# Designing a minibinder against a DUF5050 domain-containing protein

The target is a DUF5050 domain-containing protein; the chain used here may be only one domain of it. The binder is a helical minibinder of 92 residues.

Target sequence: MNSDGSNQTNISNNPTYNVSPSWSPDGKKIVFVSKRDGNREIYIMNSDGSNQTNISNNPSFDIAPSWSPDGKKIVFTSSRNGNWEIYSIKLN

Starting binder sequence: SRSDKEIFLSFASEAISFIEEIKGKKLSKEDMREVLRYKREGFDFYNDIMREDEGRPDKLYTEEEKEMLFEAFEALAQAATEIIAVYEYQNQ

Backbone model:
Amino acid sequence: MNSDGSNQTNISNNPTYNVSPSWSPDGKKIVFVSKRDGNREIYIMNSDGSNQTNISNNPSFDIAPSWSPDGKKIVFTSSRNGNWEIYSIKLN
Amino acid sequence: SRSDKEIFLSFASEAISFIEEIKGKKLSKEDMREVLRYKREGFDFYNDIMREDEGRPDKLYTEEEKEMLFEAFEALAQAATEIIAVYEYQNQ
């Protein structure tokens, strides 16, 4: 049972979705999943919670993000083509 | 029942255990073939379960059961994206 104290990290006040954030290799950023735009989409924020940015470019469900070891890509799972598959996004 | 739900939950647990075992060692092509097999079969199985239930007026699964299935799927997806991201980095 968690307090829903932060709008920046609020997963719709629905704790039944157990999605762990993933830290960038340098510890400065966090990738996570949020429903704030209507579907599960992938966001990045600074480690202090600031500068939350939607990096999904698709209205489908996007989940299970992970950083590449050099921090240049996010690998994630998406239902964008009607089936769940793994994709990557280059961040720069 | 001990139907497709139980089979999928067991498969996901097995796949995650395999992935967790290999994370602490040098990732071979053979290990990654097995990871990709677990990912494909697990994702296909989950997709099939959800498609079968989605089109029915007499739902096969309760909300609680669907939550269990999704949580297991998300855990499998997370393990798979994490190790795939590492392997791809190591082989570029």
């Amino acid at each position: 049972m968690n307090s829903d104290g932060s709008n920046q990290t609020n997963i719709s006040n629905n704790p039944t979705y157990n999605v762990s954030p993933s830290w960038s290799p340098d510890g400065k950023k966090i990738v996570f999943v949020s429903k704030r735009d209507g579907n599960r989409e992938i966001y990045i924020m600074n480690s202090d919670g600031s500068n939350q940015t939607n990096i999904s470019n698709n209205p489908s469900f996007d989940i299970a993000p992970s950083w590449s070891p050099d921090g240049k890509k996010i690998v994630f799972t998406s239902s964008r083509n009607g089936n769940w598959e793994i994709y990557s996004i280059k961040l720069n | 029942s001990r139907s497709d739900k139980e089979i999928f939950l067991s498969f996901a647990s097995e796949a995650i255990s395999f992935i967790e075992e290999i994370k602490g060692k040098k990732l071979s092509k053979e290990d990654m073939r097995e990871v990709l097999r677990y990912k494909r079969e697990g994702f296909d199985f989950y997709n099939d379960i959800m498609r079968e239930d989605e089109g029915r007026p007499d739902k096969l699964y309760t909300e609680e059961e669907k939550e269990m299935l999704f949580e297991a799927f998300e855990a499998l997806a997370q393990a798979a994206t994490e190790i795939i991201a590492v392997y791809e980095y190591q082989n570029q």

Structures and outcomes alike are computed: a model builds each interface, and the predicted binding effect comes from scoring that model, not from an experiment.

## The site and the starting interface

The target offers a mixed surface. Strand residues V75, F76, T77, E85 and I86 form one part, and loops carrying R40, I63 to D70 and G82 to W84 surround it.

Two binder helices cover this surface. On helix 2, F43 packs against the target's T77, W84, E85 and I86, while K39 forms a salt bridge with E85. Y46 and N47 cover W84, and R51 hydrogen-bonds to N83. On helix 3, F70 and F73 reach I63, Q78 and T81 hydrogen-bond around A64 to S66, and Y89 packs on P69 and D70.

Below, the template is the best design so far, and every candidate is compared with it.

## F43L/E74T/E82H

This candidate makes three replacements, F43L on helix 2 and E74T and E82H on helix 3, and its predicted affinity decreases sharply. The template stays as it is.

In the template, binder F43 lies over the target's T77, W84, E85 and I86. E74 packs on I63, and E82 only grazes S66. The model finds no reliable placement for the new side chains. Leucine is greasy but has no ring, so lost aromatic surface beside W84 is a plausible cause. The other two replacements may contribute.

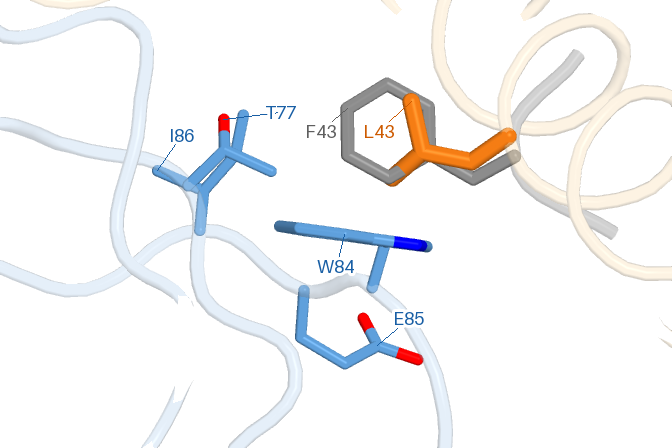
F43L, with the old side chain in gray, the new one in orange and target residues T77, W84, E85 and I86 in blue. These views use one predicted model apiece and draw its polar contacts as dashes; the text goes by what most predictions agree on, which may be fewer bonds.

## F43Y/F73M/Y89R

With F43Y, F73M and Y89R combined, predicted affinity again decreases sharply, and the template is kept.

F43Y retains the ring and adds a hydroxyl. F73M swaps a ring that packs on the target's I63, T77 and W84 for a flexible chain, and Y89R removes the ring resting on P69 and D70. The modelled interface is too uncertain to show new contacts. Aromatic surface lost at binder positions 73 and 89 may explain the drop, but the three effects cannot be separated.

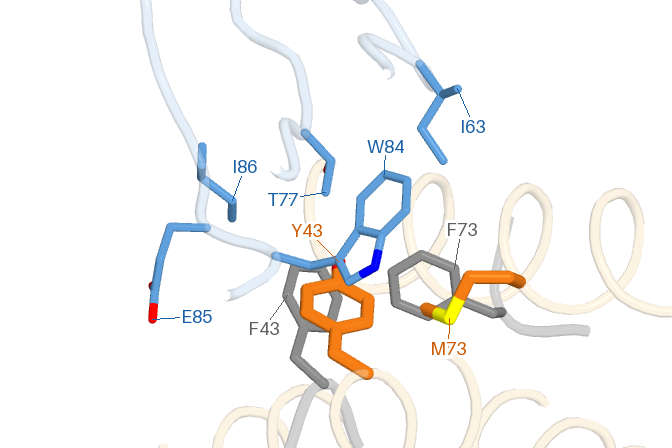
F43Y and F73M, drawn with target residues I63, T77, W84, E85 and I86.

## E82D/Y89R

This candidate pairs E82D with Y89R on helix 3. Its predicted affinity decreases sharply, so the template does not change.

E82D keeps the negative charge on a shorter side chain, at a position that has only slight contact with the target's S66. Y89R trades an aromatic ring for a positive charge near D70. Opposite charges could attract there, but no dependable pose shows them doing so. The loss of the ring is the likelier problem, though this pair does not prove it.

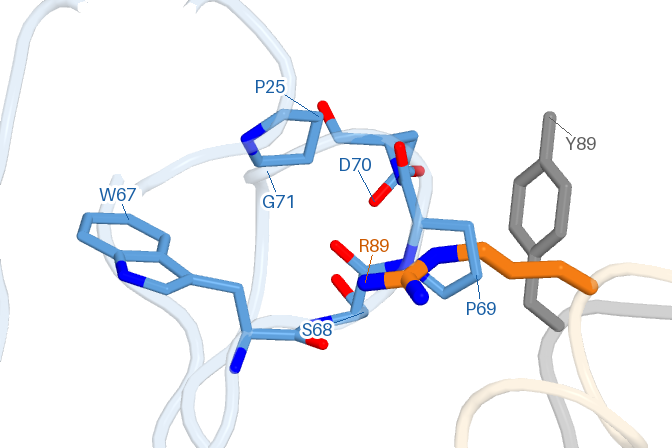
Y89R laid onto the earlier design's pose, with target residues P25, W67, S68, P69, D70 and G71.

## F11L/T81V

F11L on helix 1 joins T81V on helix 3, and predicted affinity increases. This candidate becomes the new template.

Binder residue 11 has no steady contact with the target before or after. At position 81, threonine hydrogen-bonds to the backbone of A64 and to S66 while packing on V75, F76 and I86. Valine gives up both hydrogen bonds but keeps the packing and adds contact with S66. Q78 also loses its hydrogen bond to S66. The contacts do not explain the gain, and neither replacement can claim it alone.

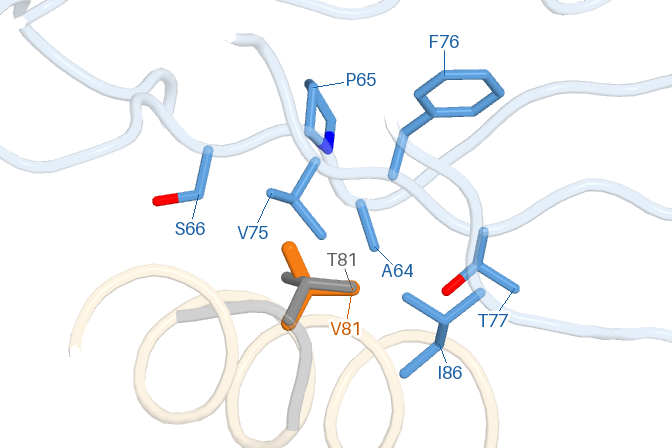
T81V, drawn with target residues A64, P65, S66, V75, F76, T77 and I86.

## K39R/F43A

Replacing K39 with arginine and F43 with alanine, both on helix 2, makes predicted affinity decrease sharply. The template remains in place.

K39 forms a salt bridge with the target's E85 and packs on I86. Arginine preserves the positive charge, so that pairing is at least chemically possible. F43A is the more drastic replacement, removing nearly all the side chain over T77, W84, E85 and I86. That lost surface is a reasonable suspect, but the new pose is unreliable and K39R is not tested separately.

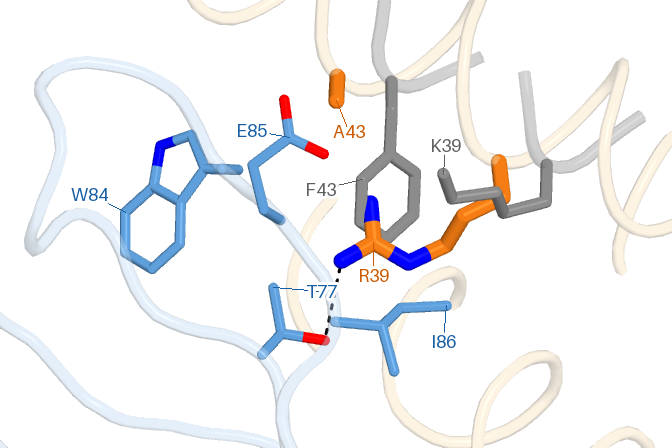
F43A and K39R, drawn with target residues T77, W84, E85 and I86.

## N47Q/F70Y

This candidate carries N47Q on helix 2 and F70Y on helix 3. Predicted affinity decreases sharply, and the template is retained.

Binder N47 packs on the target's N83 and W84 and hydrogen-bonds to the backbone of W84. Glutamine has the same amide on a longer chain. F70 packs on R40, I63 and W84, and tyrosine adds a polar hydroxyl to that ring. One possibility is that the hydroxyl sits poorly near nonpolar I63. No trustworthy pose confirms this, and N47Q may be at fault instead.

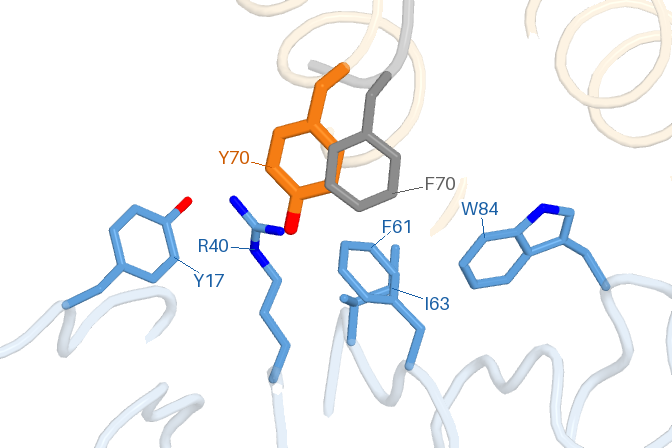
F70Y, drawn with target residues Y17, R40, F61, I63 and W84.

## N47T/Y89R

Here N47T on helix 2 is combined with Y89R on helix 3, and predicted affinity decreases sharply. The template carries on unchanged.

Threonine is smaller than asparagine and has no amide, so it offers less cover for the target's N83 and W84. Y89R again removes the ring packed on P69 and D70. Less surface at both binder positions is a plausible reason, but the computed placement is too unsure to say which loss matters more.

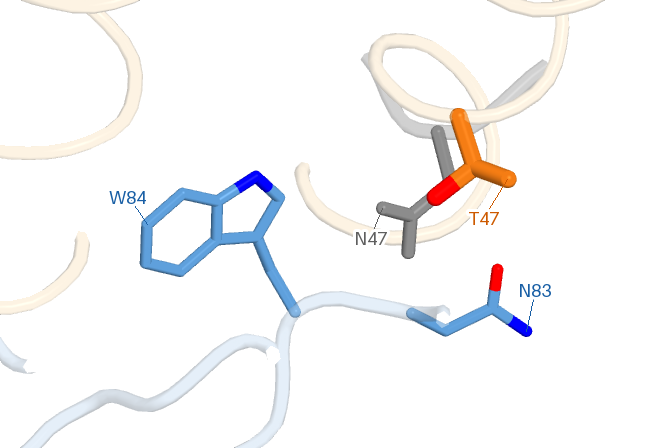
N47T laid onto the earlier design's pose, with target residues N83 and W84.

## K39L/F70M/E71Q

Three replacements, K39L, F70M and E71Q, come together here. Predicted affinity decreases sharply, leaving the template as it was.

K39L removes the positive charge that pairs with the target's E85, though leucine could still pack on I86. F70M replaces an aromatic ring over R40, I63 and W84 with a flexible chain. E71 has no steady target contact, and glutamine simply neutralizes it. The lost salt bridge is one likely cost, but without a firm pose the ring at position 70 is an equal suspect.

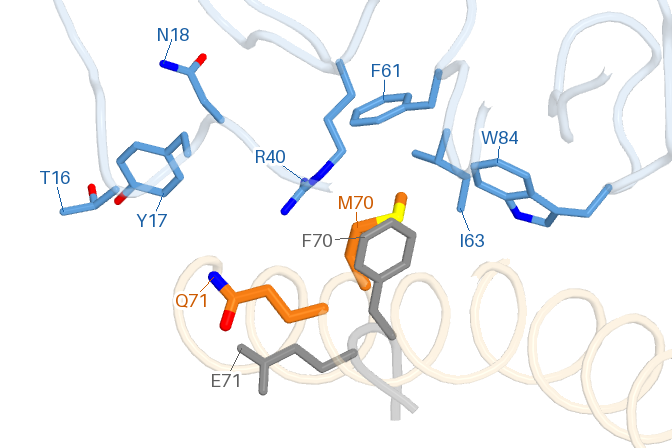
F70M and E71Q, drawn with target residues T16, Y17, N18, R40, F61, I63 and W84.

## Y89E

Y89E, near the end of helix 3, is tested alone, and predicted affinity decreases. The template is kept.

This candidate has a usable pose. Glutamate still packs on the target's P69 and D70 and gains a hydrogen bond to the backbone of D70. It also brings a negative charge close to D70, which is itself negative. The extra hydrogen bond evidently does not compensate. The probable reason is the loss of tyrosine's aromatic surface, made worse by charge repulsion.

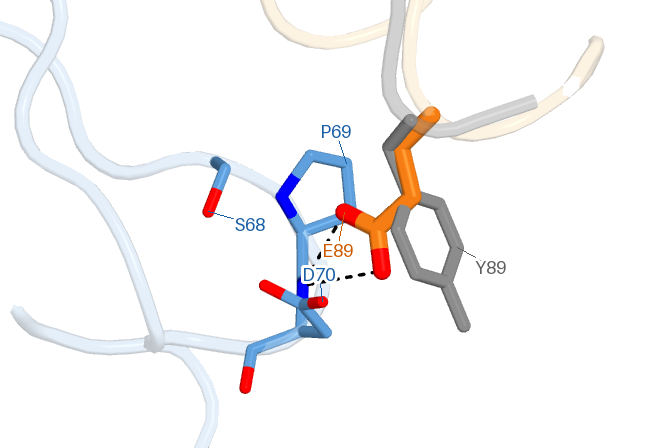
Y89E, drawn with target residues S68, P69 and D70.

## E71F/A77I/Q92R

E71F and A77I on helix 3 are joined by Q92R in the terminal loop. Predicted affinity decreases sharply, and the template does not move.

Binder A77 is a small residue packed on the target's T77, and isoleucine adds bulk there. E71 has no steady contact, while Q92 has only a passing one with D70 and K73. Crowding at position 77 is the simplest inference. It stays tentative, because the model gives no secure interface and E71F also adds a large greasy side chain.

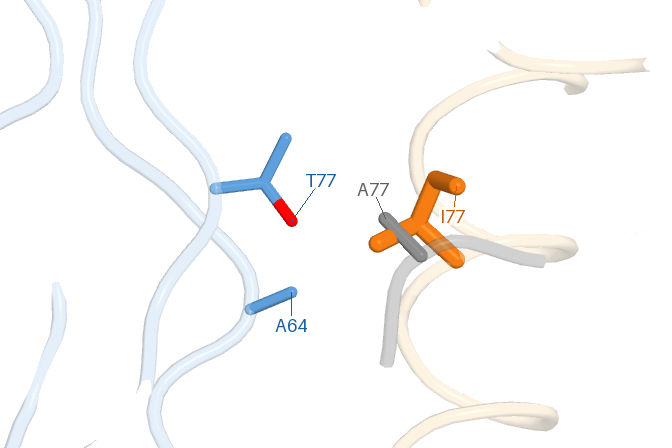
A77I, drawn with target residues A64 and T77.

## R51M/A85F/V86L

This candidate combines R51M on helix 2 with A85F and V86L on helix 3. Its predicted affinity decreases sharply, so the template stands.

R51 hydrogen-bonds to the target's N83, which methionine's side chain is poorly suited to do. A85 packs on V75 and V86 on P69, and both receive larger side chains. Phenylalanine is a big step up from alanine, so crowding is a fair guess. The contacts cannot settle it, since the new arrangement is not confidently modelled.

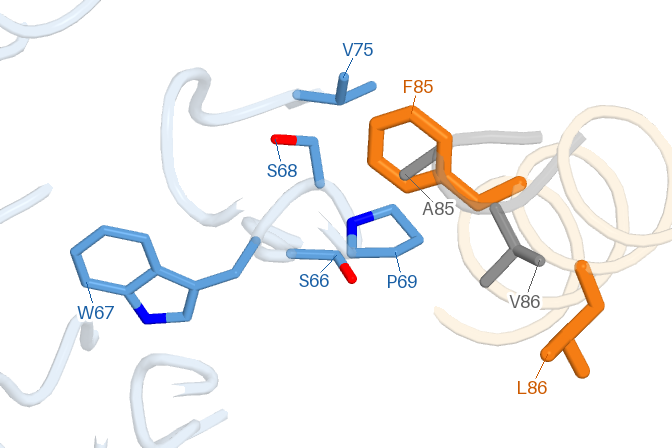
A85F and V86L, drawn with target residues S66, W67, S68, P69 and V75.

## V86W

V86W is a single replacement on helix 3, and predicted affinity decreases. The template is not replaced.

Binder V86 packs on the target's P69. Tryptophan is far larger and could in principle stack on proline, yet in the model it makes only marginal contact. The likely reason is size: the bulky ring system does not settle where compact valine does.

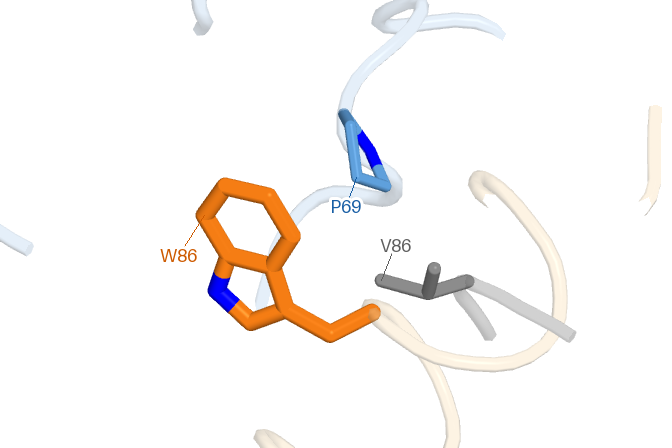
V86W, drawn with target residue P69.

## E82R

E82R reverses the charge at one position on helix 3, and predicted affinity decreases. The template continues unaltered.

Glutamate has only a slight contact with the target's S66, and so does arginine. The listed contacts therefore do not explain the decrease. What the result does show is that a position with little direct contact can still matter to the prediction.

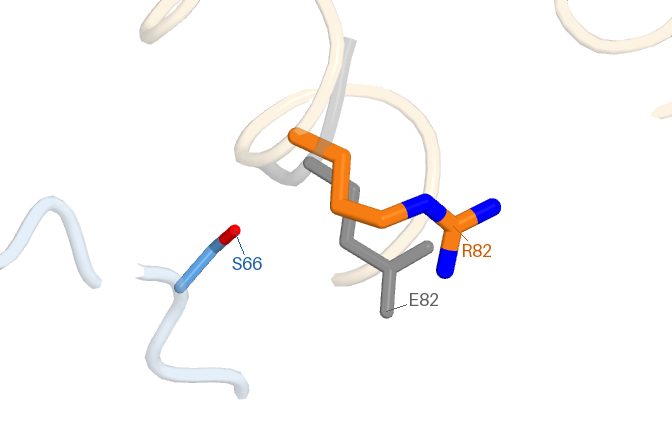
E82R, drawn with target residue S66.

## N47S/F70V/F73Q

N47S on helix 2 is combined with F70V and F73Q on helix 3, and predicted affinity decreases sharply. The template is unchanged.

All three replacements shrink or remove surface around the target's W84. Serine is smaller than asparagine, valine replaces the ring over R40, I63 and W84, and glutamine puts a polar group where F73 packs on I63, T77 and W84. Loss of aromatic surface is the natural inference, though no solid pose is available and the shares cannot be divided.

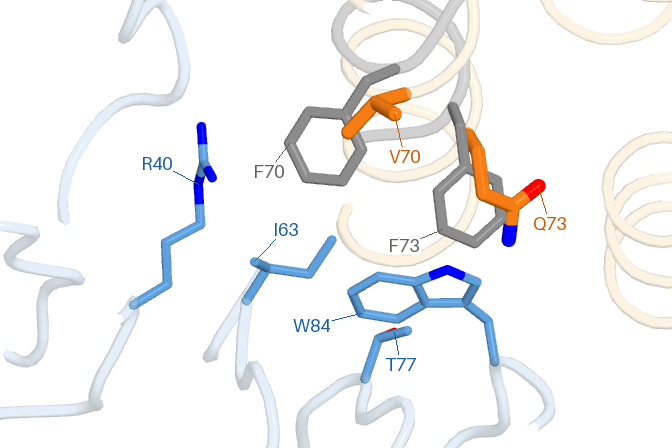
F70V and F73Q laid onto the earlier design's pose, with target residues R40, I63, T77 and W84.

## F43Y

F43Y on helix 2 is now tried alone, and predicted affinity increases. It is carried forward in the new template.

Tyrosine keeps all of phenylalanine's packing on the target's T77, W84, E85 and I86 and adds a hydrogen bond to T77. The likely reason for the gain is this polar contact, made without giving up the ring. Since nothing else changes, the improvement belongs to F43Y. It also suggests that the earlier F43Y/F73M/Y89R candidate is let down by its other replacements.

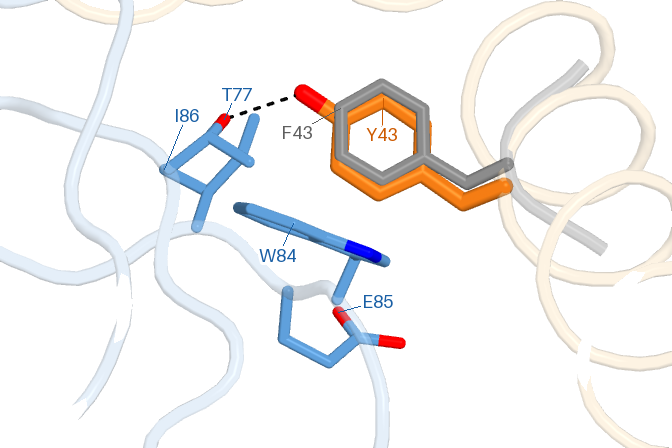
F43Y, drawn with target residues T77, W84, E85 and I86.

## N47W/A80M/V81T

This candidate brings N47W on helix 2 together with A80M and V81T on helix 3. Predicted affinity increases, and it becomes the template.

W47 loses asparagine's hydrogen bond to the backbone of W84 but packs on the target's G82, N83 and W84. M80, like alanine, has little contact with I86. T81 restores the hydrogen bonds to the A64 backbone and S66, while losing its packing on I86.

Nearby, binder Q78 gains hydrogen bonds to S66 and the P65 backbone. D44 gains one to N83 and no longer sits close to like-charged E85. In exchange, R51 loses its hydrogen bond to N83, and F70 its packing on W84. Broader aromatic cover at position 47 is a plausible contributor, but the gain belongs to the set.

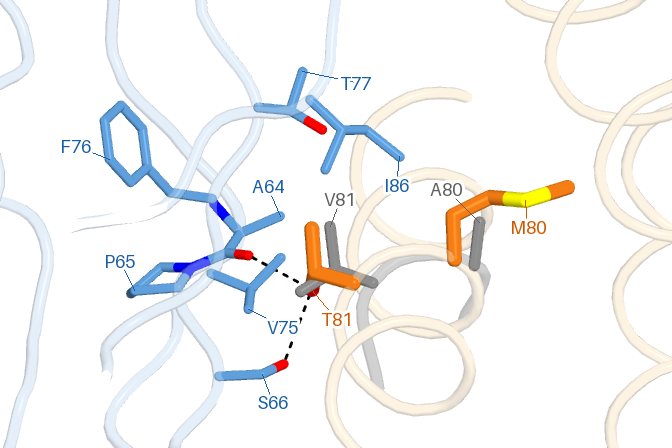
V81T and A80M, drawn with target residues A64, P65, S66, V75, F76, T77 and I86.

## The best design

The last candidate is the best overall, with predicted affinity far above the start. It differs from the starting design by F11L, F43Y, N47W and A80M; position 81 is threonine again.

Final binder sequence: SRSDKEIFLSLASEAISFIEEIKGKKLSKEDMREVLRYKREGYDFYWDIMREDEGRPDKLYTEEEKEMLFEAFEALAQAMTEIIAVYEYQNQ

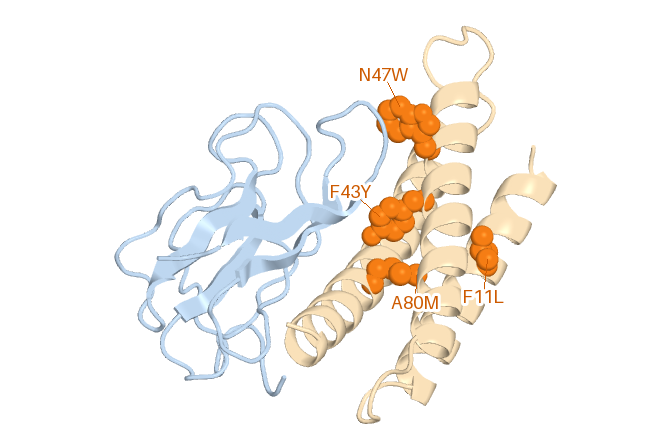
The whole final complex, with the target in pale blue, the binder in pale orange and the side chains that differ from the start as orange spheres.

## What this target wants from a binder

The predictions favor aromatic cover over the target's W84 and its neighbors. Position 43 gives the clearest lesson: a ring that also carries a hydroxyl, as in tyrosine, packs well and reaches T77. Candidates with leucine or alanine there do poorly, though always alongside other replacements. Tryptophan at 47 appears in the best design, while glutamine, threonine and serine appear only in losing combinations. Keeping phenylalanine at 70 and 73 is the safer choice, but no replacement there is tested alone.

At the edge of the site, tyrosine at 89 suits P69 and D70. Glutamate is worse by itself, and arginine fails in every combination tried. Valine at 86 is preferred to tryptophan, and small residues at 77 and 85 look prudent. A positive charge at 39 matches E85, although K39R is never isolated.

Around A64 to S66, hydrogen bonding from Q78 and T81 belongs to the best design. Position 81 remains unresolved, because threonine and valine each arrive in an improving set. Keep glutamate at 82, where arginine alone lowers predicted affinity for reasons the contacts do not reveal.

Avoid trimming the aromatic core, crowding the small positions or placing negative charge beside D70. Whether any of these designs truly binds remains unknown.